Scientist: How does a small protein cover a surface where hydrophobic side chains, charged groups and backbone edges lie side by side? That is the problem at this site on a GGDEF domain-containing protein from Parasphingorhabdus sp.

The target sequence is: MGDGTVQLSGYAYWHIKPPFFVESLDYRRQRCVTYGDNCAILFLNVDNLKAVNAAYGRTVGDALLMHVAKILTRHIRETDVAARIGGDEFGLLFEQLNGDEVENKIAFLFGHLNGEEIFHACERIPFGTSIDYCCMGPQDTTDGLMARAEFTTYGSNGRTAWAP

The starting minibinder, of 77 residues, is: MAIPMTEHVKQFLLEAAERDKEKVRNGEMSYPFFGVGAGATPEQLLEFLDQLEDKLKNDPDFSFRALAMFKRELFGQ

This is the structural model for those sequences.
Amino acid sequence: MGDGTVQLSGYAYWHIKPPFFVESLDYRRQRCVTYGDNCAILFLNVDNLKAVNAAYGRTVGDALLMHVAKILTRHIRETDVAARIGGDEFGLLFEQLNGDEVENKIAFLFGHLNGEEIFHACERIPFGTSIDYCCMGPQDTTDGLMARAEFTTYGSNGRTAWAP
Amino acid sequence: MAIPMTEHVKQFLLEAAERDKEKVRNGEMSYPFFGVGAGATPEQLLEFLDQLEDKLKNDPDFSFRALAMFKRELFGQ
């Protein structure tokens, strides 16, 4: 009976919750060390959010983030964790997947999060995502895993091989 | 450490890259699967896609992390 999950409409998006994600990650890390549980961590960045905000305004950028959150919510299990951990960044935790299963899940999400667009004010606004993931091992630390996320997504600003 | 892509994932991405190249050749620059930086010319996009296909075919360690870094290196944000 308890589908207590509120359906997120196209008008809502997740609030930024880094402490919740970090606590969830640490719990799963401790289980990995203690019981050998498998867990995979995915870090996702919305590639062109700054450009979208600059061209269309913050309201459209928020709509883009809500659209991404909706896709993520539709395609994860209730035992999985998904959180917005930065302005253009999401974190996901997947439990009990072997390497092939993780890879297939990542490819599936990547396919739904790229080649997509939102529709706003009669315009189609394409967007893309950048993804990294790893499978948690017994030597990983929570701080190390979070630092890896920051390295992957942090460096997208201000570095370019091709000028706009 | 970054996990190398499986052959199934590489084939999926190769097919997507070919579709983007077809779009560029036909003058259709909207809705690219691999998302490109603002201001990329058709020639820059084709070069990116050619290099991506080479990595997918010839680099057994190529990963989603490497793809993300490759996109940032060439297109920046």
């Amino acid at each position: 009976m308890g589908d207590g999950t509120v359906q997120l409409s196209g008008y809502a998006y997740w609030h930024i919750k880094p402490p919740f994600f970090v606590e969830s990650l640490d719990y799963r890390r401790q289980r990995c060390v203690t019981y050998g549980d498998n867990c995979a961590i995915l870090f996702l960045n919305v590639d062109n959010l700054k450009a979208v905000n600059a061209a269309y305004g913050r309201t459209v950028g928020d709509a883009l983030l809500m659209h991404v959150a909706k896709i993520l919510t539709r395609h994860i299990r209730e035992t999985d964790v998904a959180a917005r951990i930065g302005g253009d960044e999401f974190g996901l935790l997947f439990e009990q997947l072997n390497g092939d299963e993780v890879e297939n899940k990542i490819a599936f999400l990547f396919g739904h999060l790229n080649g997509e667009e939102i529709f706003h004010a009669c315009e189609r606004i394409p967007f893309g995502t950048s993804i990294d993931y790893c499978c948690m091992g017994p030597q990983d630390t929570t701080d190390g895993l979070m630092a890896r996320a920051e390295f992957t997504t942090y460096g997208s600003n201000g570095r370019t091989a091709w000028a706009p | 450490m970054a996990i190398p892509m499986t052959e199934h994932v590489k084939q999926f991405l190769l097919e997507a890259a070919e579709r983007d190249k077809e779009k560029v050749r036909n003058g259709e620059m909207s809705y690219p699967f691999f998302g490109v930086g603002a201001g990329a010319t058709p020639e820059q996009l084709l070069e990116f896609l050619d290099q991506l296909e080479d990595k997918l075919k010839n680099d057994p360690d190529f990963s989603f992390r490497a793809l993300a870094m490759f996109k940032r290196e060439l297109f920046g944000q």

Colleague: Each trial edits the binder and is compared with the baseline, the best design so far. All structures and outcomes here are computed predictions, with no experimental measurement behind them.

Scientist: What do p.Tyr31Asp, p.Phe33Gln and p.Gly76Asn do together?

Colleague: The variant scores below the baseline. All three positions are in loops: Tyr31 rests against the target's Glu117 and Arg124, Phe33 against its Phe110, Gly111 and Asn114, and Gly76 grazes its Ser156. The edited binder cannot be placed reliably. Losing two aromatic rings may be responsible, but the edits are not separated.

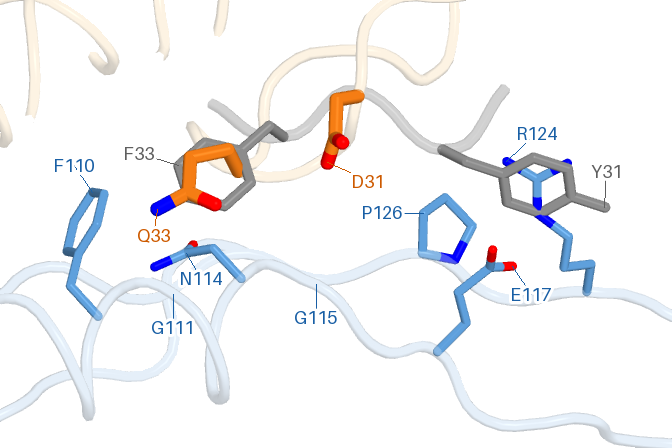
Edits p.Phe33Gln and p.Tyr31Asp, old side chains gray and new ones orange, with target residues including Phe110, Glu117 and Arg124 in blue. These views use one predicted model apiece and draw its polar contacts as dashes; some don't hold up in repeat predictions, and the text doesn't count them.

Scientist: And p.Phe33Asp alone?

Colleague: It also scores below the baseline, with no dependable model of the complex. A carboxylate is probably a poor substitute for a ring lying against the target's nonpolar Phe110 and Gly111, since burying a charge strips it of water.

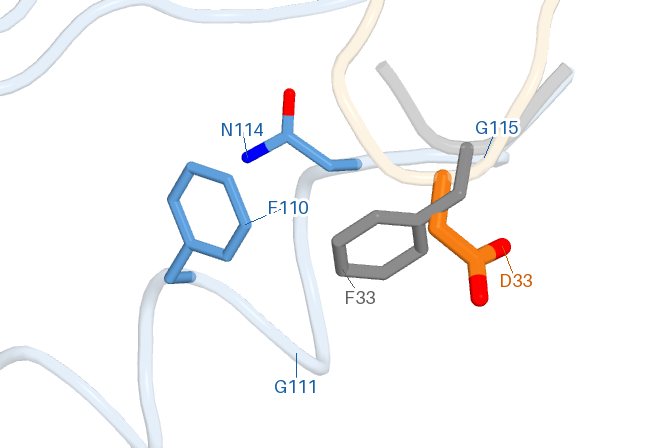
Edit p.Phe33Asp beside target Phe110, Gly111, Asn114 and Gly115.

Scientist: What about p.Leu67Trp, in the third helix?

Colleague: That scores below the baseline. Leu67 only brushes the target's Phe110, and with tryptophan the binder's position becomes uncertain. The double ring may be too large for the space.

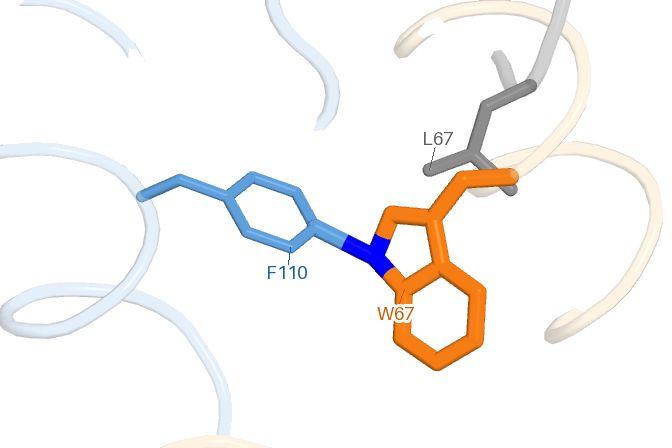
Edit p.Leu67Trp beside target Phe110.

Scientist: How does p.Glu47Trp fare, in the second helix?

Colleague: It scores about level, so the baseline stays. Neither side chain keeps a steady contact with the target. Elsewhere, the binder's Arg72 loses its hydrogen bond to the backbone of target Thr152, at no evident cost.

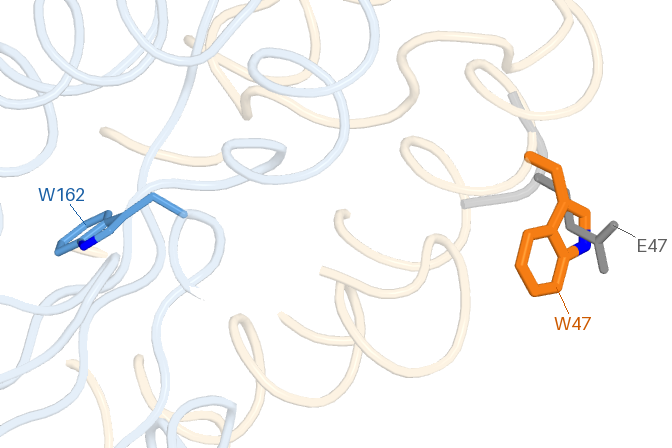
Edit p.Glu47Trp with target Trp162.

Scientist: What happens with p.Gln77Met, at the C-terminus?

Colleague: The design scores far above the baseline, and Met77 is carried forward. Gln77 makes a backbone-to-backbone hydrogen bond with the target's Gly158, whereas methionine lies against its Asp47. The flexible, nonpolar side chain may give the tail a better resting place.

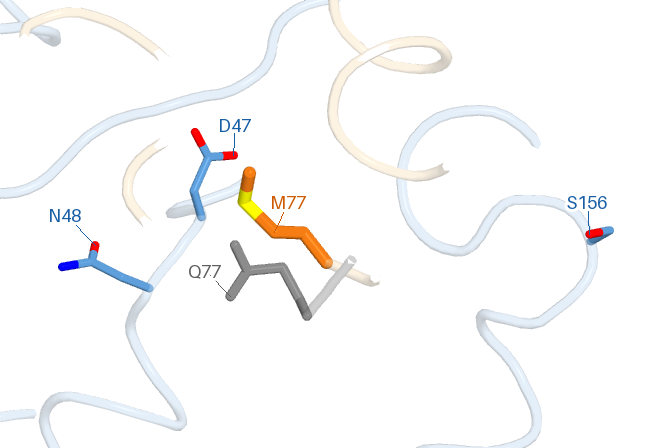
Edit p.Gln77Met with target Asp47, Asn48 and Ser156.

Scientist: On that baseline, what does p.Phe33Asn do?

Colleague: It scores far below. Asparagine still meets the target's Asn114 but loses its Phe110 and Gly111, and the binder's Val36 comes away from target Phe127. Since asparagine is neutral, the missing ring seems to matter even without an added charge.

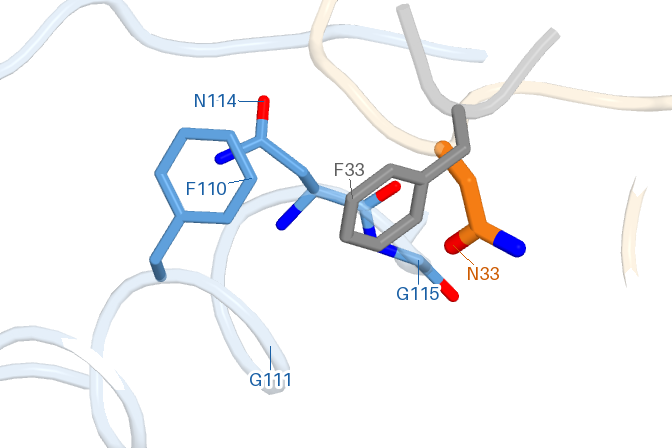
Edit p.Phe33Asn beside target Phe110, Gly111 and Asn114.

Scientist: And p.Arg65Val, in the third helix?

Colleague: This variant scores far below the baseline. Arg65 lies against the target's Asp132 and Phe151, though close to its like-charged Arg148. Valine yields no trustworthy arrangement, suggesting that arginine's reach and charge near the aspartate outweigh any repulsion.

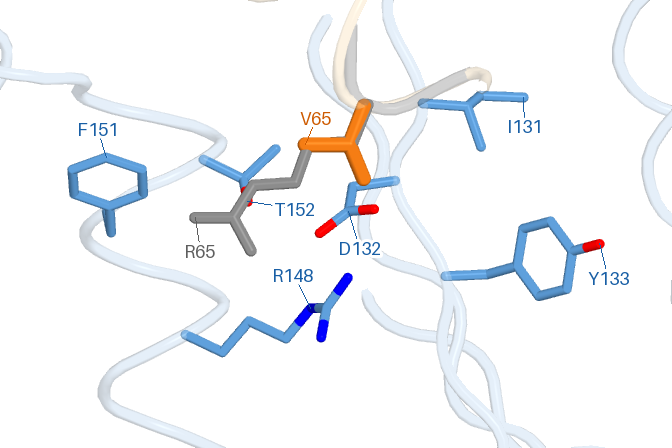
Edit p.Arg65Val, laid onto the earlier design's pose, with target Asp132, Arg148 and Phe151.

Scientist: What comes of p.Phe33Gly?

Colleague: It scores far below the baseline. Glycine has no side chain to cover the target's Phe110, Gly111 and Asn114, and the complex is no longer confidently predicted. It may also loosen the loop.

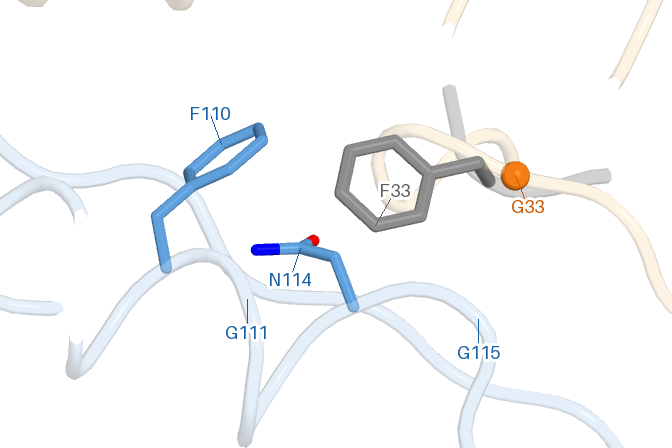
Edit p.Phe33Gly beside target Phe110, Gly111 and Asn114.

Scientist: How about p.Ala2Asp, near the N-terminus?

Colleague: That one scores below the baseline. Ala2 skims the target's Arg148, while aspartate sits near its Asp132, where the two negative charges probably repel. The binder's Val36 also loses contact with target Phe127.

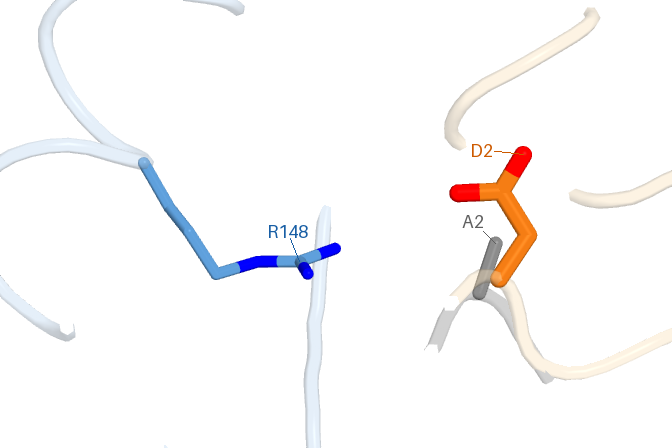
Edit p.Ala2Asp with target Arg148.

Scientist: What does p.Leu67Ile give?

Colleague: A design that scores far below the baseline. Leu67 now sits against the target's Phe110, and isoleucine leaves the docking unresolved. Branching next to the backbone may suit this helix or contact poorly, despite the similar size and hydrophobicity.

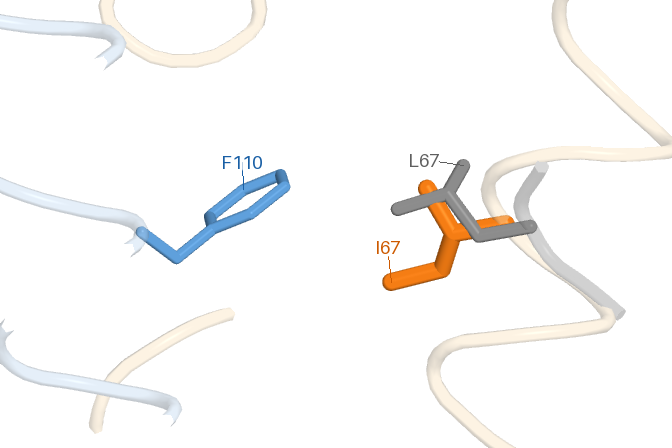
Edit p.Leu67Ile beside target Phe110.

Scientist: What about p.Val9Thr and p.Leu13Phe in the first helix, with p.Gly37Pro in a loop?

Colleague: Together they score above the baseline, and all three are kept. Val9 touches the target's Glu103 and Ala107, while the similarly sized threonine hydrogen-bonds to that glutamate. Position 13 shifts from target Phe110 to Ala107, and Pro37 lightly meets target Phe127 and Gly128, where glycine has no steady partner.

Other contacts move too. The binder's Phe12 gains target Ala107, its Ser30 hydrogen-bonds to target Glu117, and its Tyr31 trades target Pro126 for Gly115. Its Phe33 and Val36 lose their packing against target Asn114 and Phe127, respectively. No single edit can take the credit.

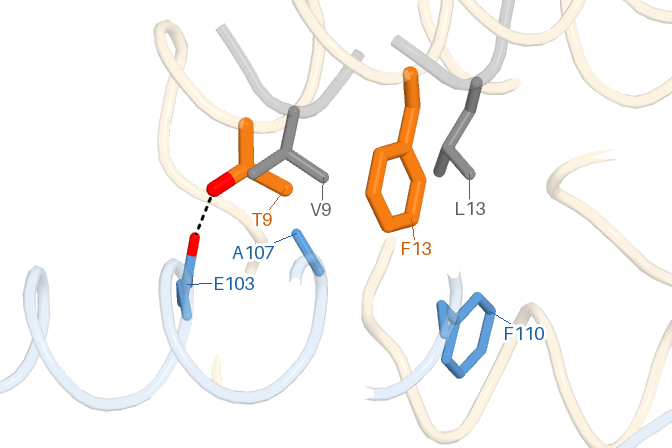
Edits p.Val9Thr and p.Leu13Phe with target Glu103, Ala107 and Phe110.

Scientist: And p.Ala38Leu, in the same loop as Pro37?

Colleague: It scores roughly even with the baseline and is not kept. Both residues contact the target's Ala51 and Val52. Leucine adds target Tyr56 and Pro126 but loses a backbone hydrogen bond to target Asn48, so the changes may cancel.

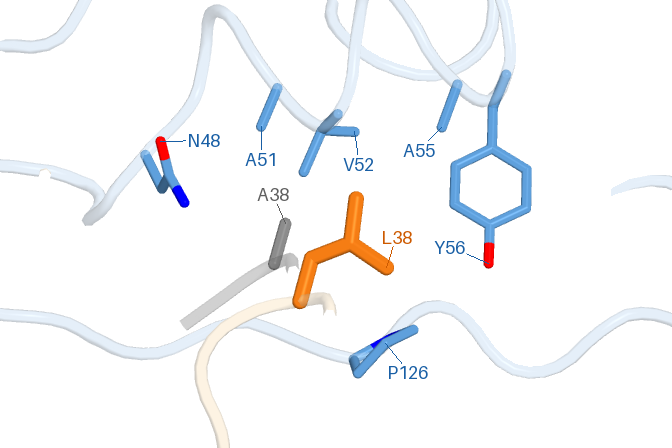
Edit p.Ala38Leu with target Asn48, Ala51, Val52, Tyr56 and Pro126.

Scientist: How does p.Arg72Gln compare?

Colleague: It scores about the same, and arginine stays. From the third helix, Arg72 leans on the target's Tyr154, whereas glutamine finds no lasting partner. The binder's Phe34 also leaves target Phe110. Neither contact appears essential.

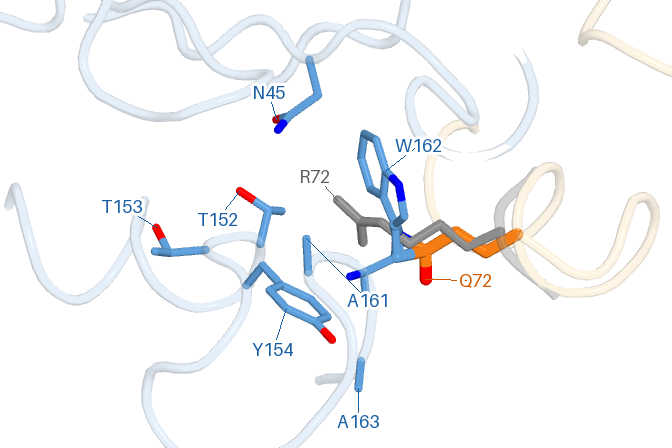
Edit p.Arg72Gln with target Thr152, Thr153 and Tyr154.

Scientist: What follows from combining p.Phe13Gly, p.Val36His and p.Arg65Tyr?

Colleague: The combination scores far below the baseline. Beforehand, Phe13 contacts the target's Ala107, Val36 meets its Pro126 and pairs backbones with its Phe127, and Arg65 forms a salt bridge with its Asp132. Afterwards there is no reliable placement. Glycine could weaken the helix, histidine disturb the pairing, or tyrosine cost the charge attraction; the trial cannot distinguish these.

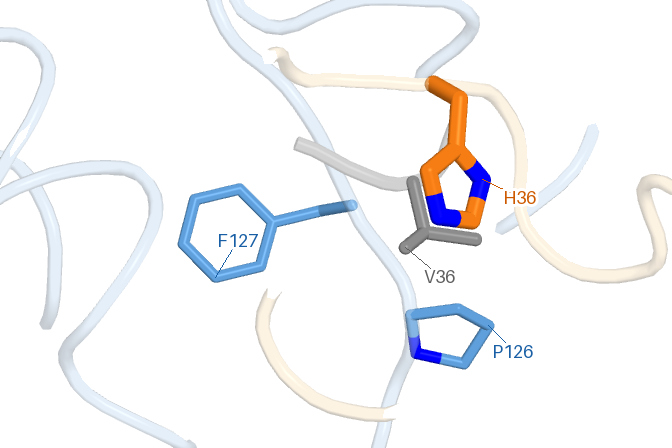
Edit p.Val36His, laid onto the earlier design's pose, with target Pro126 and Phe127.

Scientist: And p.Thr9His by itself?

Colleague: Histidine scores far below the baseline. Thr9 hydrogen-bonds to the target's Glu103, and its replacement gives no convincing complex. Since valine and threonine both fit here, the ring may be too bulky.

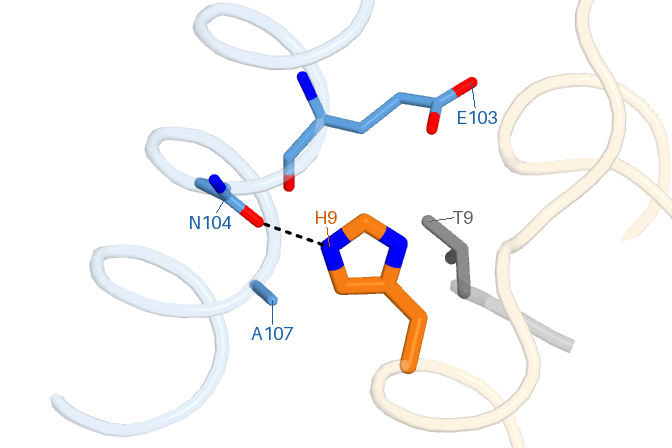
Edit p.Thr9His with target Glu103, Asn104 and Ala107.

Scientist: What do p.Tyr31Pro and p.Leu67Phe do as a pair?

Colleague: They score above the baseline and are both carried forward. Pro31 keeps tyrosine's contacts with the target's Gly115 and Glu117, and Phe67 keeps leucine's with its Phe110. The binder's Ser30 loses its hydrogen bond to target Glu117, and its Phe34 loses target Phe110, so the contacts alone don't explain the gain. Proline might stiffen the loop, or phenylalanine might offer aromatic packing without tryptophan's bulk.

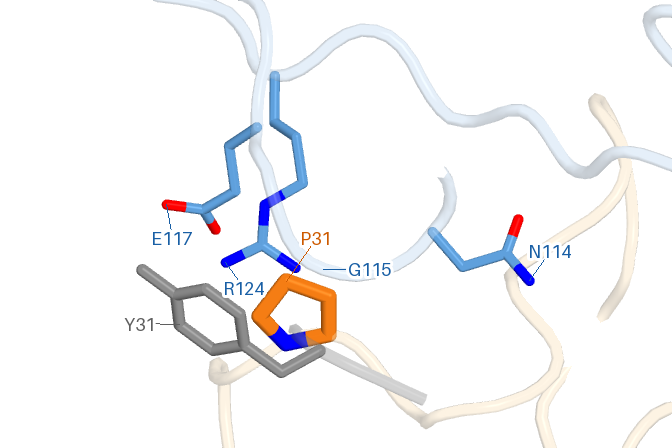
Edit p.Tyr31Pro with target Asn114, Gly115, Glu117 and Arg124.

Scientist: How about p.Thr9Tyr with p.Phe34Tyr?

Colleague: This pair scores far below the baseline. Thr9 hydrogen-bonds to the target's Glu103, and Phe34, in a loop, just reaches its Asn114; with both tyrosines, the binder's position is uncertain. Crowding at position 9 would agree with the histidine result, though Tyr34 may contribute.

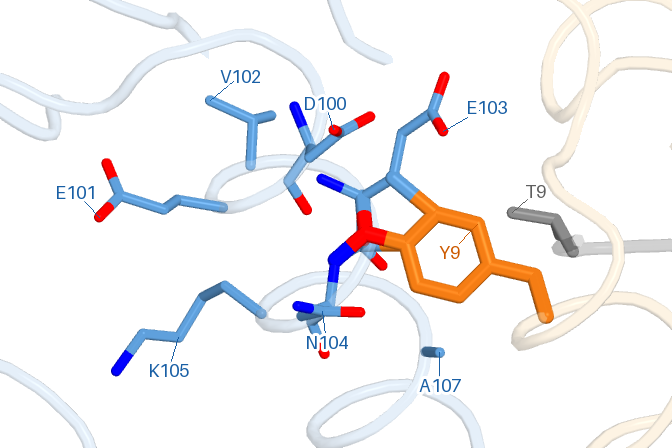
Edit p.Thr9Tyr with target Glu103, Asn104 and Ala107.

Scientist: Which design is best overall?

Colleague: The one carrying p.Val9Thr, p.Leu13Phe, p.Tyr31Pro, p.Gly37Pro, p.Leu67Phe and p.Gln77Met. It scores far above the start, and its interface is confidently predicted.

Its sequence is: MAIPMTEHTKQFFLEAAERDKEKVRNGEMSPPFFGVPAGATPEQLLEFLDQLEDKLKNDPDFSFRAFAMFKRELFGM

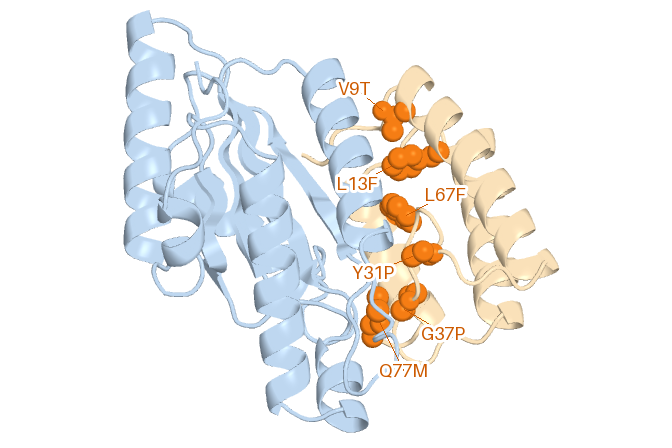
The whole final complex, target pale blue and binder pale orange, with side chains that differ from the start as orange spheres.

Scientist: So what does this target want from a binder?

Colleague: The predictions favor a hydrophobic cluster around the target's Ala107 and Phe110, supplied by the binder's Phe12, Phe13, Phe33, Phe64 and Phe67. Phe33 has the clearest support, as every replacement tried scores lower.

Around that cluster, they favor matched polar partners: a small hydrogen-bonding Thr9 for target Glu103, a long, positive Arg65 for target Asp132 and Phe151, and Lys71, never varied here, in a salt bridge with target Asp47. The binder's Val36 pairs its backbone with target Phe127, and methionine is preferred to glutamine at position 77, beside target Asp47 and Asn48. Prolines at binder positions 31 and 37 are supported only in combination with other edits.

The predictions disfavor polar residues or glycine at binder position 33, rings at 9, valine at 65, isoleucine or tryptophan at 67, and a negative charge at 2, near the target's Asp132.